Client: The target is a lipocalin family protein from Pontibacter: MKLTTIRSLLFALSILSFLTSCEKDEEDSELSRTELLTAETWNGDRILIGGQDAADYPGAANLVPDPKSLRITFNTDGTFTGQYTQNGQTIPASGNWELSEDEQTITGDFFGLASEAEIETLTTSNLNLTTTVQLPNFPFPLPAELRLVR
The starting design is an 86-residue minibinder: SKERFERKVRKFEKKEDENADKLKVLEERDEYDEELNIIRVIYRLELLNGDIYHIEWEYDEKEDKIYFYLHIYPSEEREREREREQ

The predicted pose of the binder on its target:
């Protein structure tokens, strides 16, 4: 018989975690998050659903862009330009982007998949975003990850 | 953070409840892996077409990272269709 639940553990542990400040440094980076985002064009590498490439799910491969085709450039004036290829067609995109106040979330248009994403990784060469995508047979969007490189 | 993990899981559960007429919850359980310091929340969902979605949310306390895993098990009818296509 298991007497402990995740709810009990979450309550007991949350008190302790409140007292520790994030000691995580954005070490080795002298650039702000805006400077990192805007430095040059990002190129797509992977689109993941459930830790697997989206192409590995039958029926989902046609609903997401070609991962290697993703291109996005964030401009310092708050605009973006980009493009992606889906079903053999190259689709241009442009609009506005914005970082949230805590700089953990960015809004815009992410290749027709989402208008908002969380920044999981941002370095000089890597931008990993989490968002949601809709699979054909599932009744609501599922968590997904966009991995971009430069 | 752990709070961000809890928020993501609650948001997922809310969507699950909102779509209760389109899926059936076969299993829901929590685990804590003391050796790895990982919190897991696990779901098995049956869709209307009989497919099973096995979903795991993980929070790695040591790395402060959140993971989402999905595995799809096709129904018997869809497996028979795959065999016929060979």
């Amino acid at each position: 018989m298991k007497l402990t639940t995740i709810r009990s553990l979450l309550f007991a542990l949350s008190i302790l975690s409140f007292l520790t400040s994030c000691e995580k440094d954005e070490e080795d980076s002298e650039l702000s998050r805006t400077e990192l985002l805007t430095a040059e064009t990002w190129n797509g590498d992977r689109i993941l659903i459930g830790g697997q490439d989206a192409a590995d799910y039958p029926g989902a491969a046609n609903l997401v862009p070609d991962p290697k085709s993703l291109r996005i450039t964030f401009n310092t004036d708050g605009t973006f330009t980009g493009q992606y290829t889906q079903n053999g067609q190259t689709i241009p995109a442009s609009g506005n982007w914005e970082l949230s106040e805590d700089e953990q979330t960015i809004t815009g248009d992410f290749f027709g998949l989402a208008s908002e994403a969380e920044i999981e990784t941002l370095t000089t060469s890597n931008l990993n975003l989490t968002t949601t995508v809709q699979l054909p047979n599932f009744p609501f969007p599922l968590p997904a990850e966009l991995r971009l490189v430069r | 953070s752990k709070e961000r993990f809890e928020r993501k899981v609650r948001k997922f559960e809310k969507k699950e409840d909102e779509n209760a007429d389109k899926l059936k919850v076969l299993e829901e359980r929590d685990e804590y892996d003391e050796e790895l310091n990982i919190i897991r929340v696990i779901y098995r969902l049956e869709l209307l077409n009989g497919d099973i979605y096995h979903i795991e949310w993980e929070y790695d306390e040591k790395e402060d990272k959140i993971y989402f895993y999905l595995h799809i098990y096709p129904s018997e009818e869809r497996e028979r269709e795959r065999e016929r296509e060979q």
Where do they meet?

Consultant: Mainly along the target's stretch from Asn137 to Pro143, which includes Phe138, Pro139, Phe140 and Leu142. The binder's first helix, the following loop and its strands gather around it. The binder's fourth strand also reaches target Gly50 and Tyr57, and its Lys8 forms a salt bridge with target Glu118. All structures and binding effects here are predictions, not measurements.

Client: What does K2R+L23H do?

Consultant: Predicted affinity is much lower, and the binder has no reliable placement. Its Lys2, in the first helix, has no lasting target contact, while loop residue Leu23 grazes target Pro139 and Phe140. Polar histidine may suit those nonpolar rings poorly, but the two effects can't be separated.

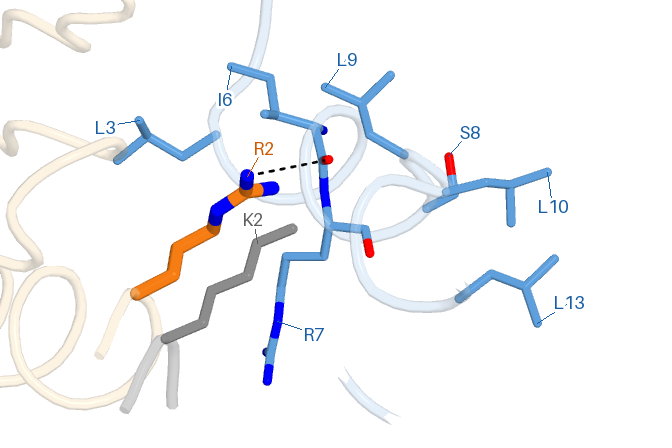
K2R near target Leu3, Ile6 and Arg7, with the old side chain gray, the new one orange and target residues blue. Throughout, dashed lines are the polar contacts of just the one model drawn; some don't hold up in repeat predictions, and the text doesn't count them.

Client: And K2L+L70Y?

Consultant: It scores far below the start. Binder Leu70, in the fourth strand, rests against target Tyr57 and hydrogen-bonds to it through the backbone. The variant has no dependable pose; a bulky tyrosine might crowd that pairing, though K2L could contribute.

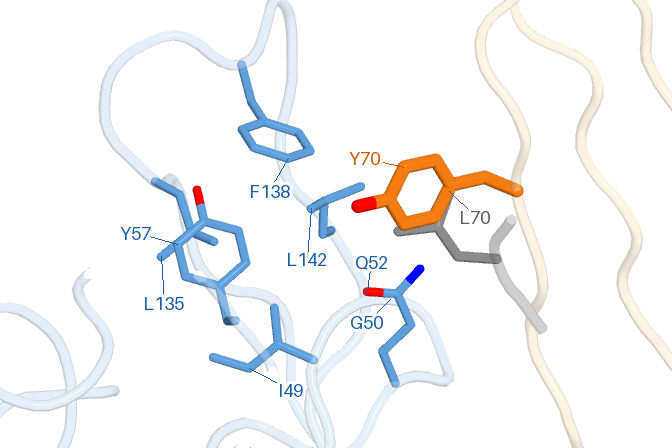
L70Y with target Ile49, Gly50 and Tyr57.

Client: What about L47R, in the second strand?

Consultant: That is predicted to be strongly deleterious. Binder Leu47 lies against target Asn137 and Phe138, and with arginine the complex becomes uncertain. A long, charged side chain is probably a poor substitute for a compact hydrophobe beside the phenyl ring.

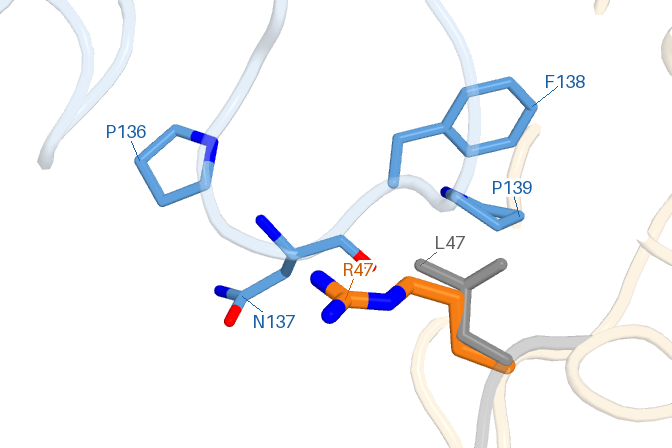
L47R laid onto the earlier pose, with target Asn137 and Phe138.

Client: How does E6K+Y53F fare?

Consultant: Predicted affinity falls sharply, with no convincing pose. The binder's helical Glu6 makes no regular target contact, while its third-strand Tyr53 touches target Phe138 and Leu142. Phenylalanine keeps the ring, so either the missing hydroxyl or the charge reversal could be responsible.

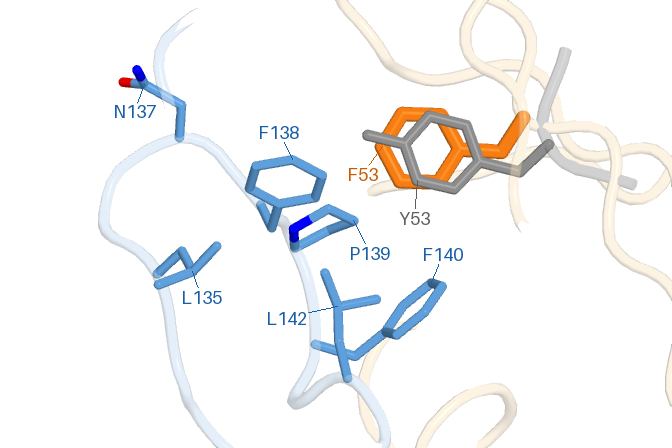
Y53F with target Phe138 and Leu142.

Client: And L47F?

Consultant: It scores far below the start, and the fit against target Asn137 and Phe138 can no longer be modelled reliably. Together with arginine, this suggests that the position needs leucine's size and shape, not hydrophobicity alone.

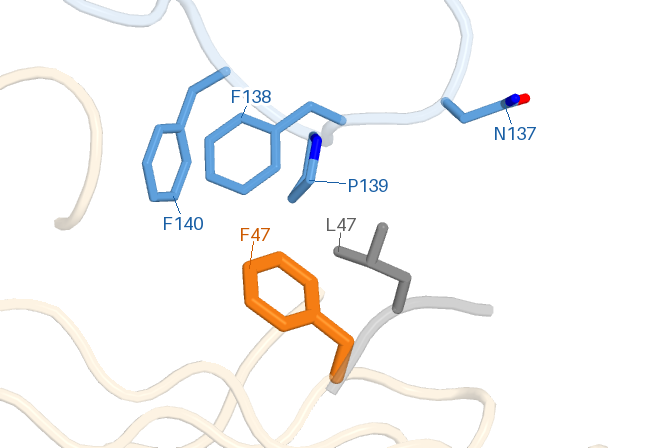
L47F with target Asn137 and Phe138.

Client: What happens with K2V+N19M?

Consultant: The pair is predicted to be highly deleterious, leaving the pose unresolved. Binder Asn19 sits in the helix against target Pro139 and Phe140. Methionine is longer and lacks the amide, which might matter, but K2V clouds the attribution.

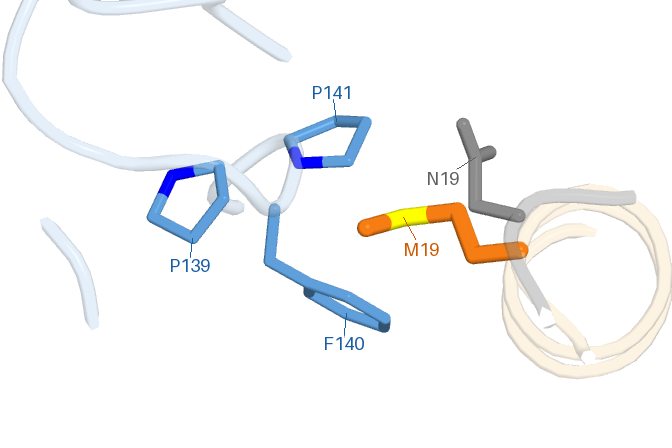
N19M with target Pro139, Phe140 and Pro141.

Client: How about K2R+K22I?

Consultant: Predicted affinity is far lower, and no clear pose emerges. The binder's loop residue Lys22 leans on target Pro139. Branched isoleucine may not reproduce that flexible reach, although K2R is never tested alone.

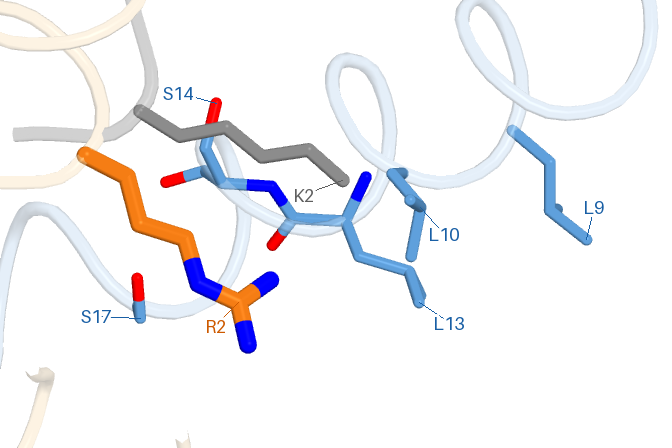
K2R near target Leu9, Leu10 and Leu13.

Client: And K2Q+E3D?

Consultant: This design scores far below the start and lacks a trustworthy pose. Neither original helix residue holds a target contact, so the interface doesn't explain it.

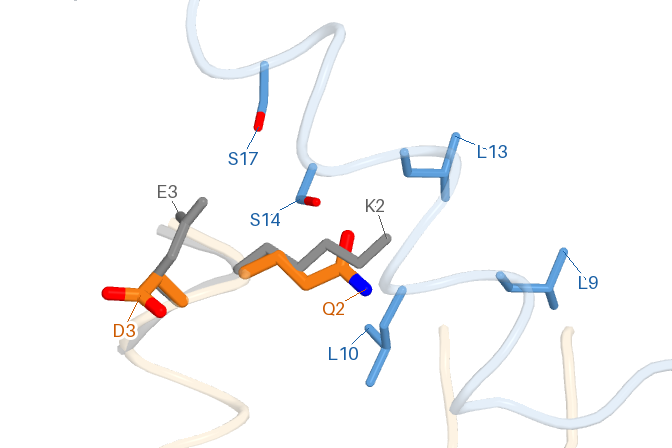
K2Q+E3D laid onto the earlier pose, near target Leu10, Leu13 and Ser14.

Client: What does R4K+F68Y give?

Consultant: Much lower predicted affinity, with the placement in doubt. The binder's helical Arg4 brushes target Gln104 and Glu118, and its fourth-strand Phe68 nestles against target Gly50, Leu142 and Pro143. A hydroxyl may be unwelcome in that nonpolar spot, or lysine's shorter reach may matter.

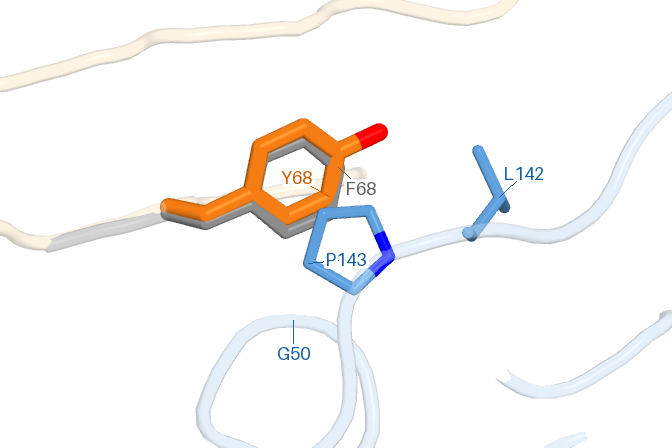
F68Y laid onto the earlier pose, with target Gly50, Leu142 and Pro143.

Client: And F12T+I39L?

Consultant: That is predicted to be severely deleterious, with no settled pose. Binder Phe12 meets target Phe140 from the helix, whereas Ile39, in the second strand, has no persistent target partner. Losing the aromatic contact is a plausible cause, but it isn't isolated.

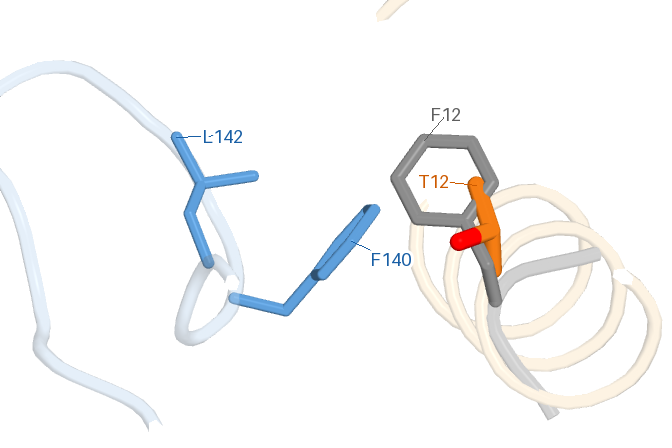
F12T laid onto the earlier pose, with target Phe140 and Leu142.

Client: What about E61D, in a loop?

Consultant: It scores far below the start, and the pose becomes unreliable. Binder Glu61 has no stable target contact and aspartate keeps its charge, so the contacts offer no explanation.

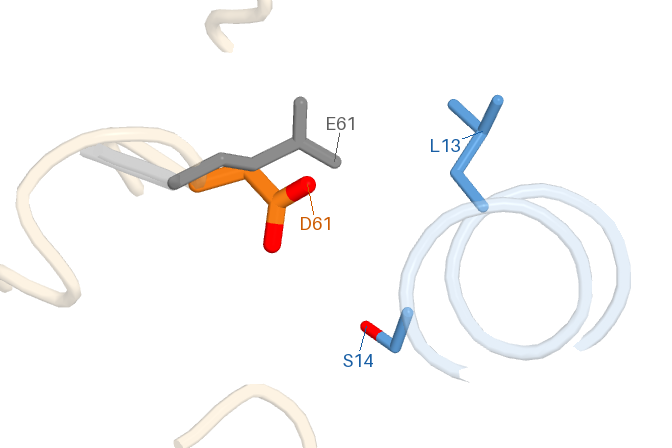
E61D near target Leu13 and Ser14.

Client: How does E13D+K65R do?

Consultant: Predicted affinity is higher, making this the best design so far, and both substitutions carry forward. Neither binder position, 13 in the helix or 65 in the fourth strand, holds a target contact before or after. The pose shifts, so the benefit may be indirect, and neither substitution can take sole credit.

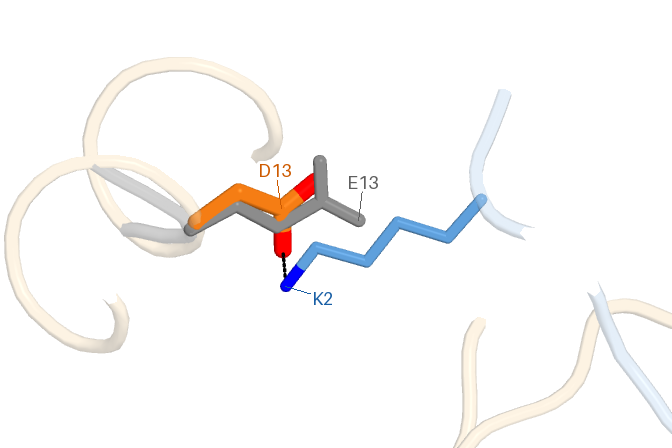
E13D near target Lys2, with the old binder laid onto the new pose.

Client: What does adding E28M do?

Consultant: It scores far below the best design so far, without a credible pose. Binder Glu28, in the first strand, only skims target Thr5. Methionine removes a charge, but so faint a contact hardly explains the drop.

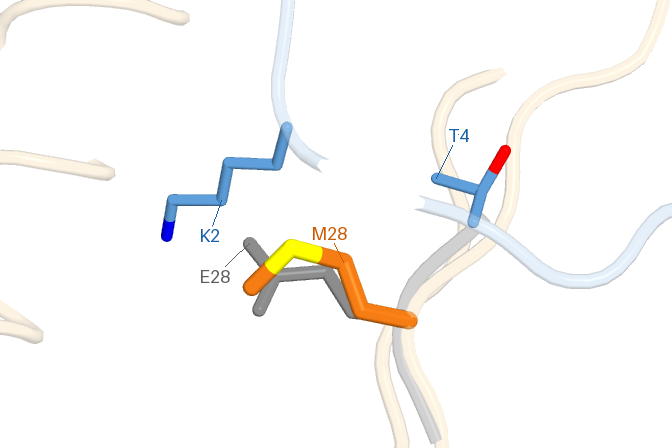
E28M laid onto the earlier pose, near target Lys2 and Thr4.

Client: And K15Q, in the helix?

Consultant: It is predicted to be beneficial, and joins E13D+K65R in the best design so far. Both lysine and glutamine lie against target Phe140, though the pose moves. A shorter, uncharged but still polar side chain may sit more comfortably beside that ring.

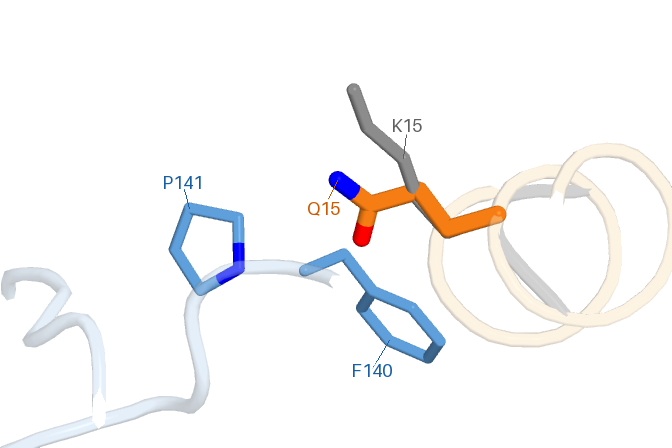
K15Q with target Phe140 and Pro141, the old binder laid onto the new pose.

Client: What about D13H?

Consultant: Predicted affinity is much lower than for the best design so far. The binder repositions, yet neither residue holds a target contact. An acidic side chain may help here indirectly, but the contacts don't show how.

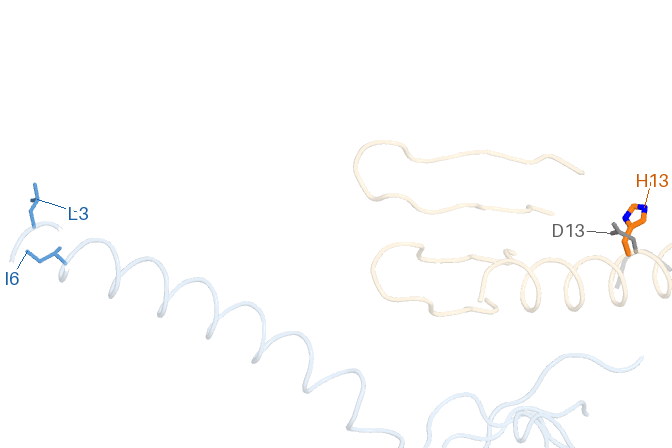
D13H near target Leu3 and Ile6.

Client: How does F12W fare?

Consultant: It scores far below the best design so far. Tryptophan keeps the contact with target Phe140 and adds Pro143. As the pose shifts, binder Arg4 and Lys8 gain hydrogen bonds to target Gln104 and Thr130 respectively, and binder Asp13 forms a salt bridge with target Arg7. However, binder Leu23 loses target Pro139, Leu45 loses Phe138, and Leu47 loses Asn137. The larger ring seems to pry the binder off that loop, at a cost the new contacts don't repay.

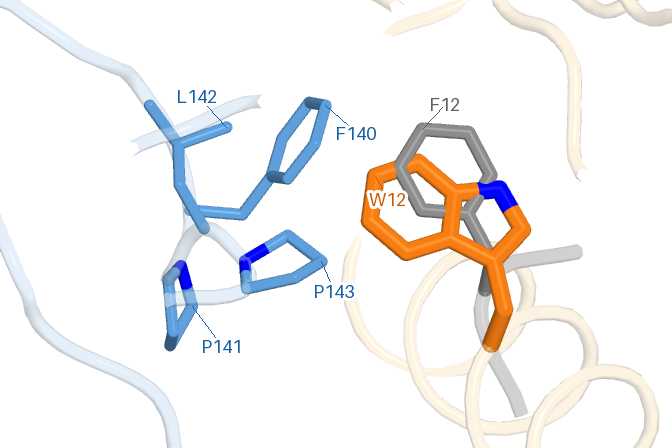
F12W with target Phe140, Leu142 and Pro143.

Client: And Q15L?

Consultant: Predicted affinity is lower, so glutamine stays. Leucine still touches target Phe140, in an altered pose. Since glutamine outscores both lysine and leucine, this position appears to prefer neutral polarity to charge or a branched hydrophobe.

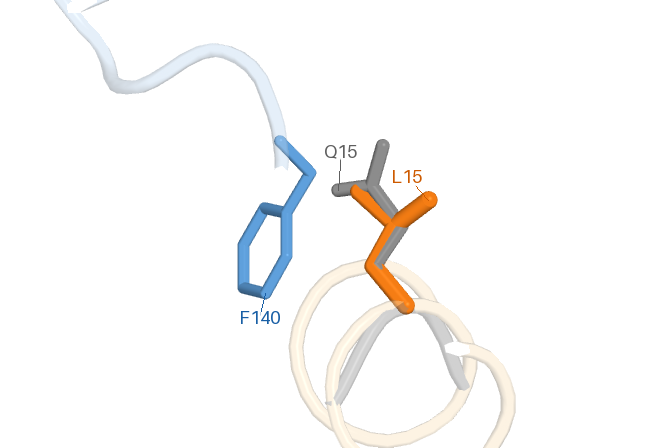
Q15L with target Phe140, the old binder laid onto the new pose.

Client: What does V41I do?

Consultant: It is predicted to be strongly deleterious. Neither residue at this second-strand position keeps a target contact. The extra carbon might disturb the binder's own packing, but the interface gives no reason.

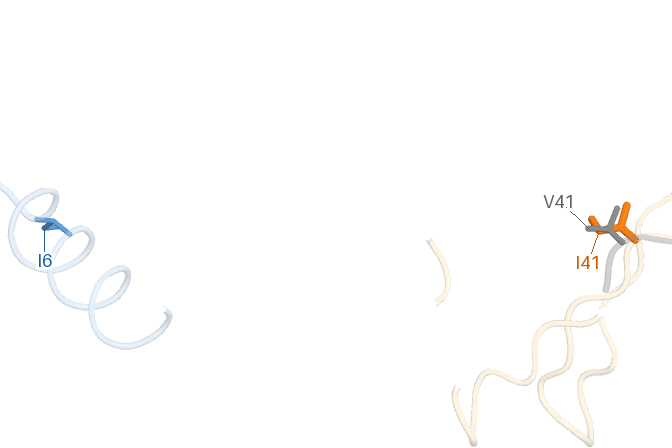
V41I near target Ile6.

Client: Which design is best overall?

Consultant: The one carrying E13D+K15Q+K65R, which scores far above the start and has a confidently predicted interface. Binder Arg4 now forms salt bridges with target Glu118 and Glu120, and binder Leu23 rests on target Phe138 and Pro139. Its sequence is: SKERFERKVRKFDKQEDENADKLKVLEERDEYDEELNIIRVIYRLELLNGDIYHIEWEYDEKEDRIYFYLHIYPSEEREREREREQ

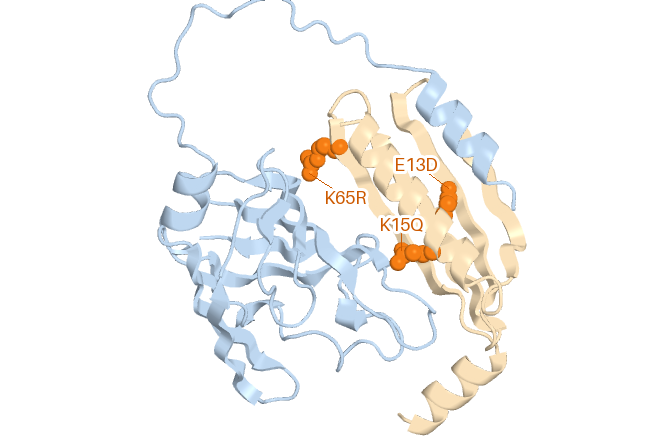
The final complex, target pale blue and binder pale orange, with side chains that differ from the start as orange spheres.

Client: What does this target want from a binder?

Consultant: The predictions favor a close, largely nonpolar fit around target Asn137 to Pro143. On the binder, that means leucines at 23, 45 and 47 and Tyr53 around target Phe138, with Phe12 and neutral, polar Gln15 against target Phe140. Binder Asn19 and Lys22 flank target Pro139, while Trp57 and Phe68 cover target Pro143. Binder Leu70 and Ile72 meet target Tyr57, and basic Arg4 and Lys8 complement the target's glutamates.

The clearest evidence concerns binder positions 12, 15 and 47; the rest comes from modelled contacts or paired substitutions. The predictions favor avoiding larger side chains at 12 and 47, and lysine or leucine at 15. They also favor keeping binder Asp13, Glu28, Val41 and Glu61, where substitutions score far lower despite little or no target contact.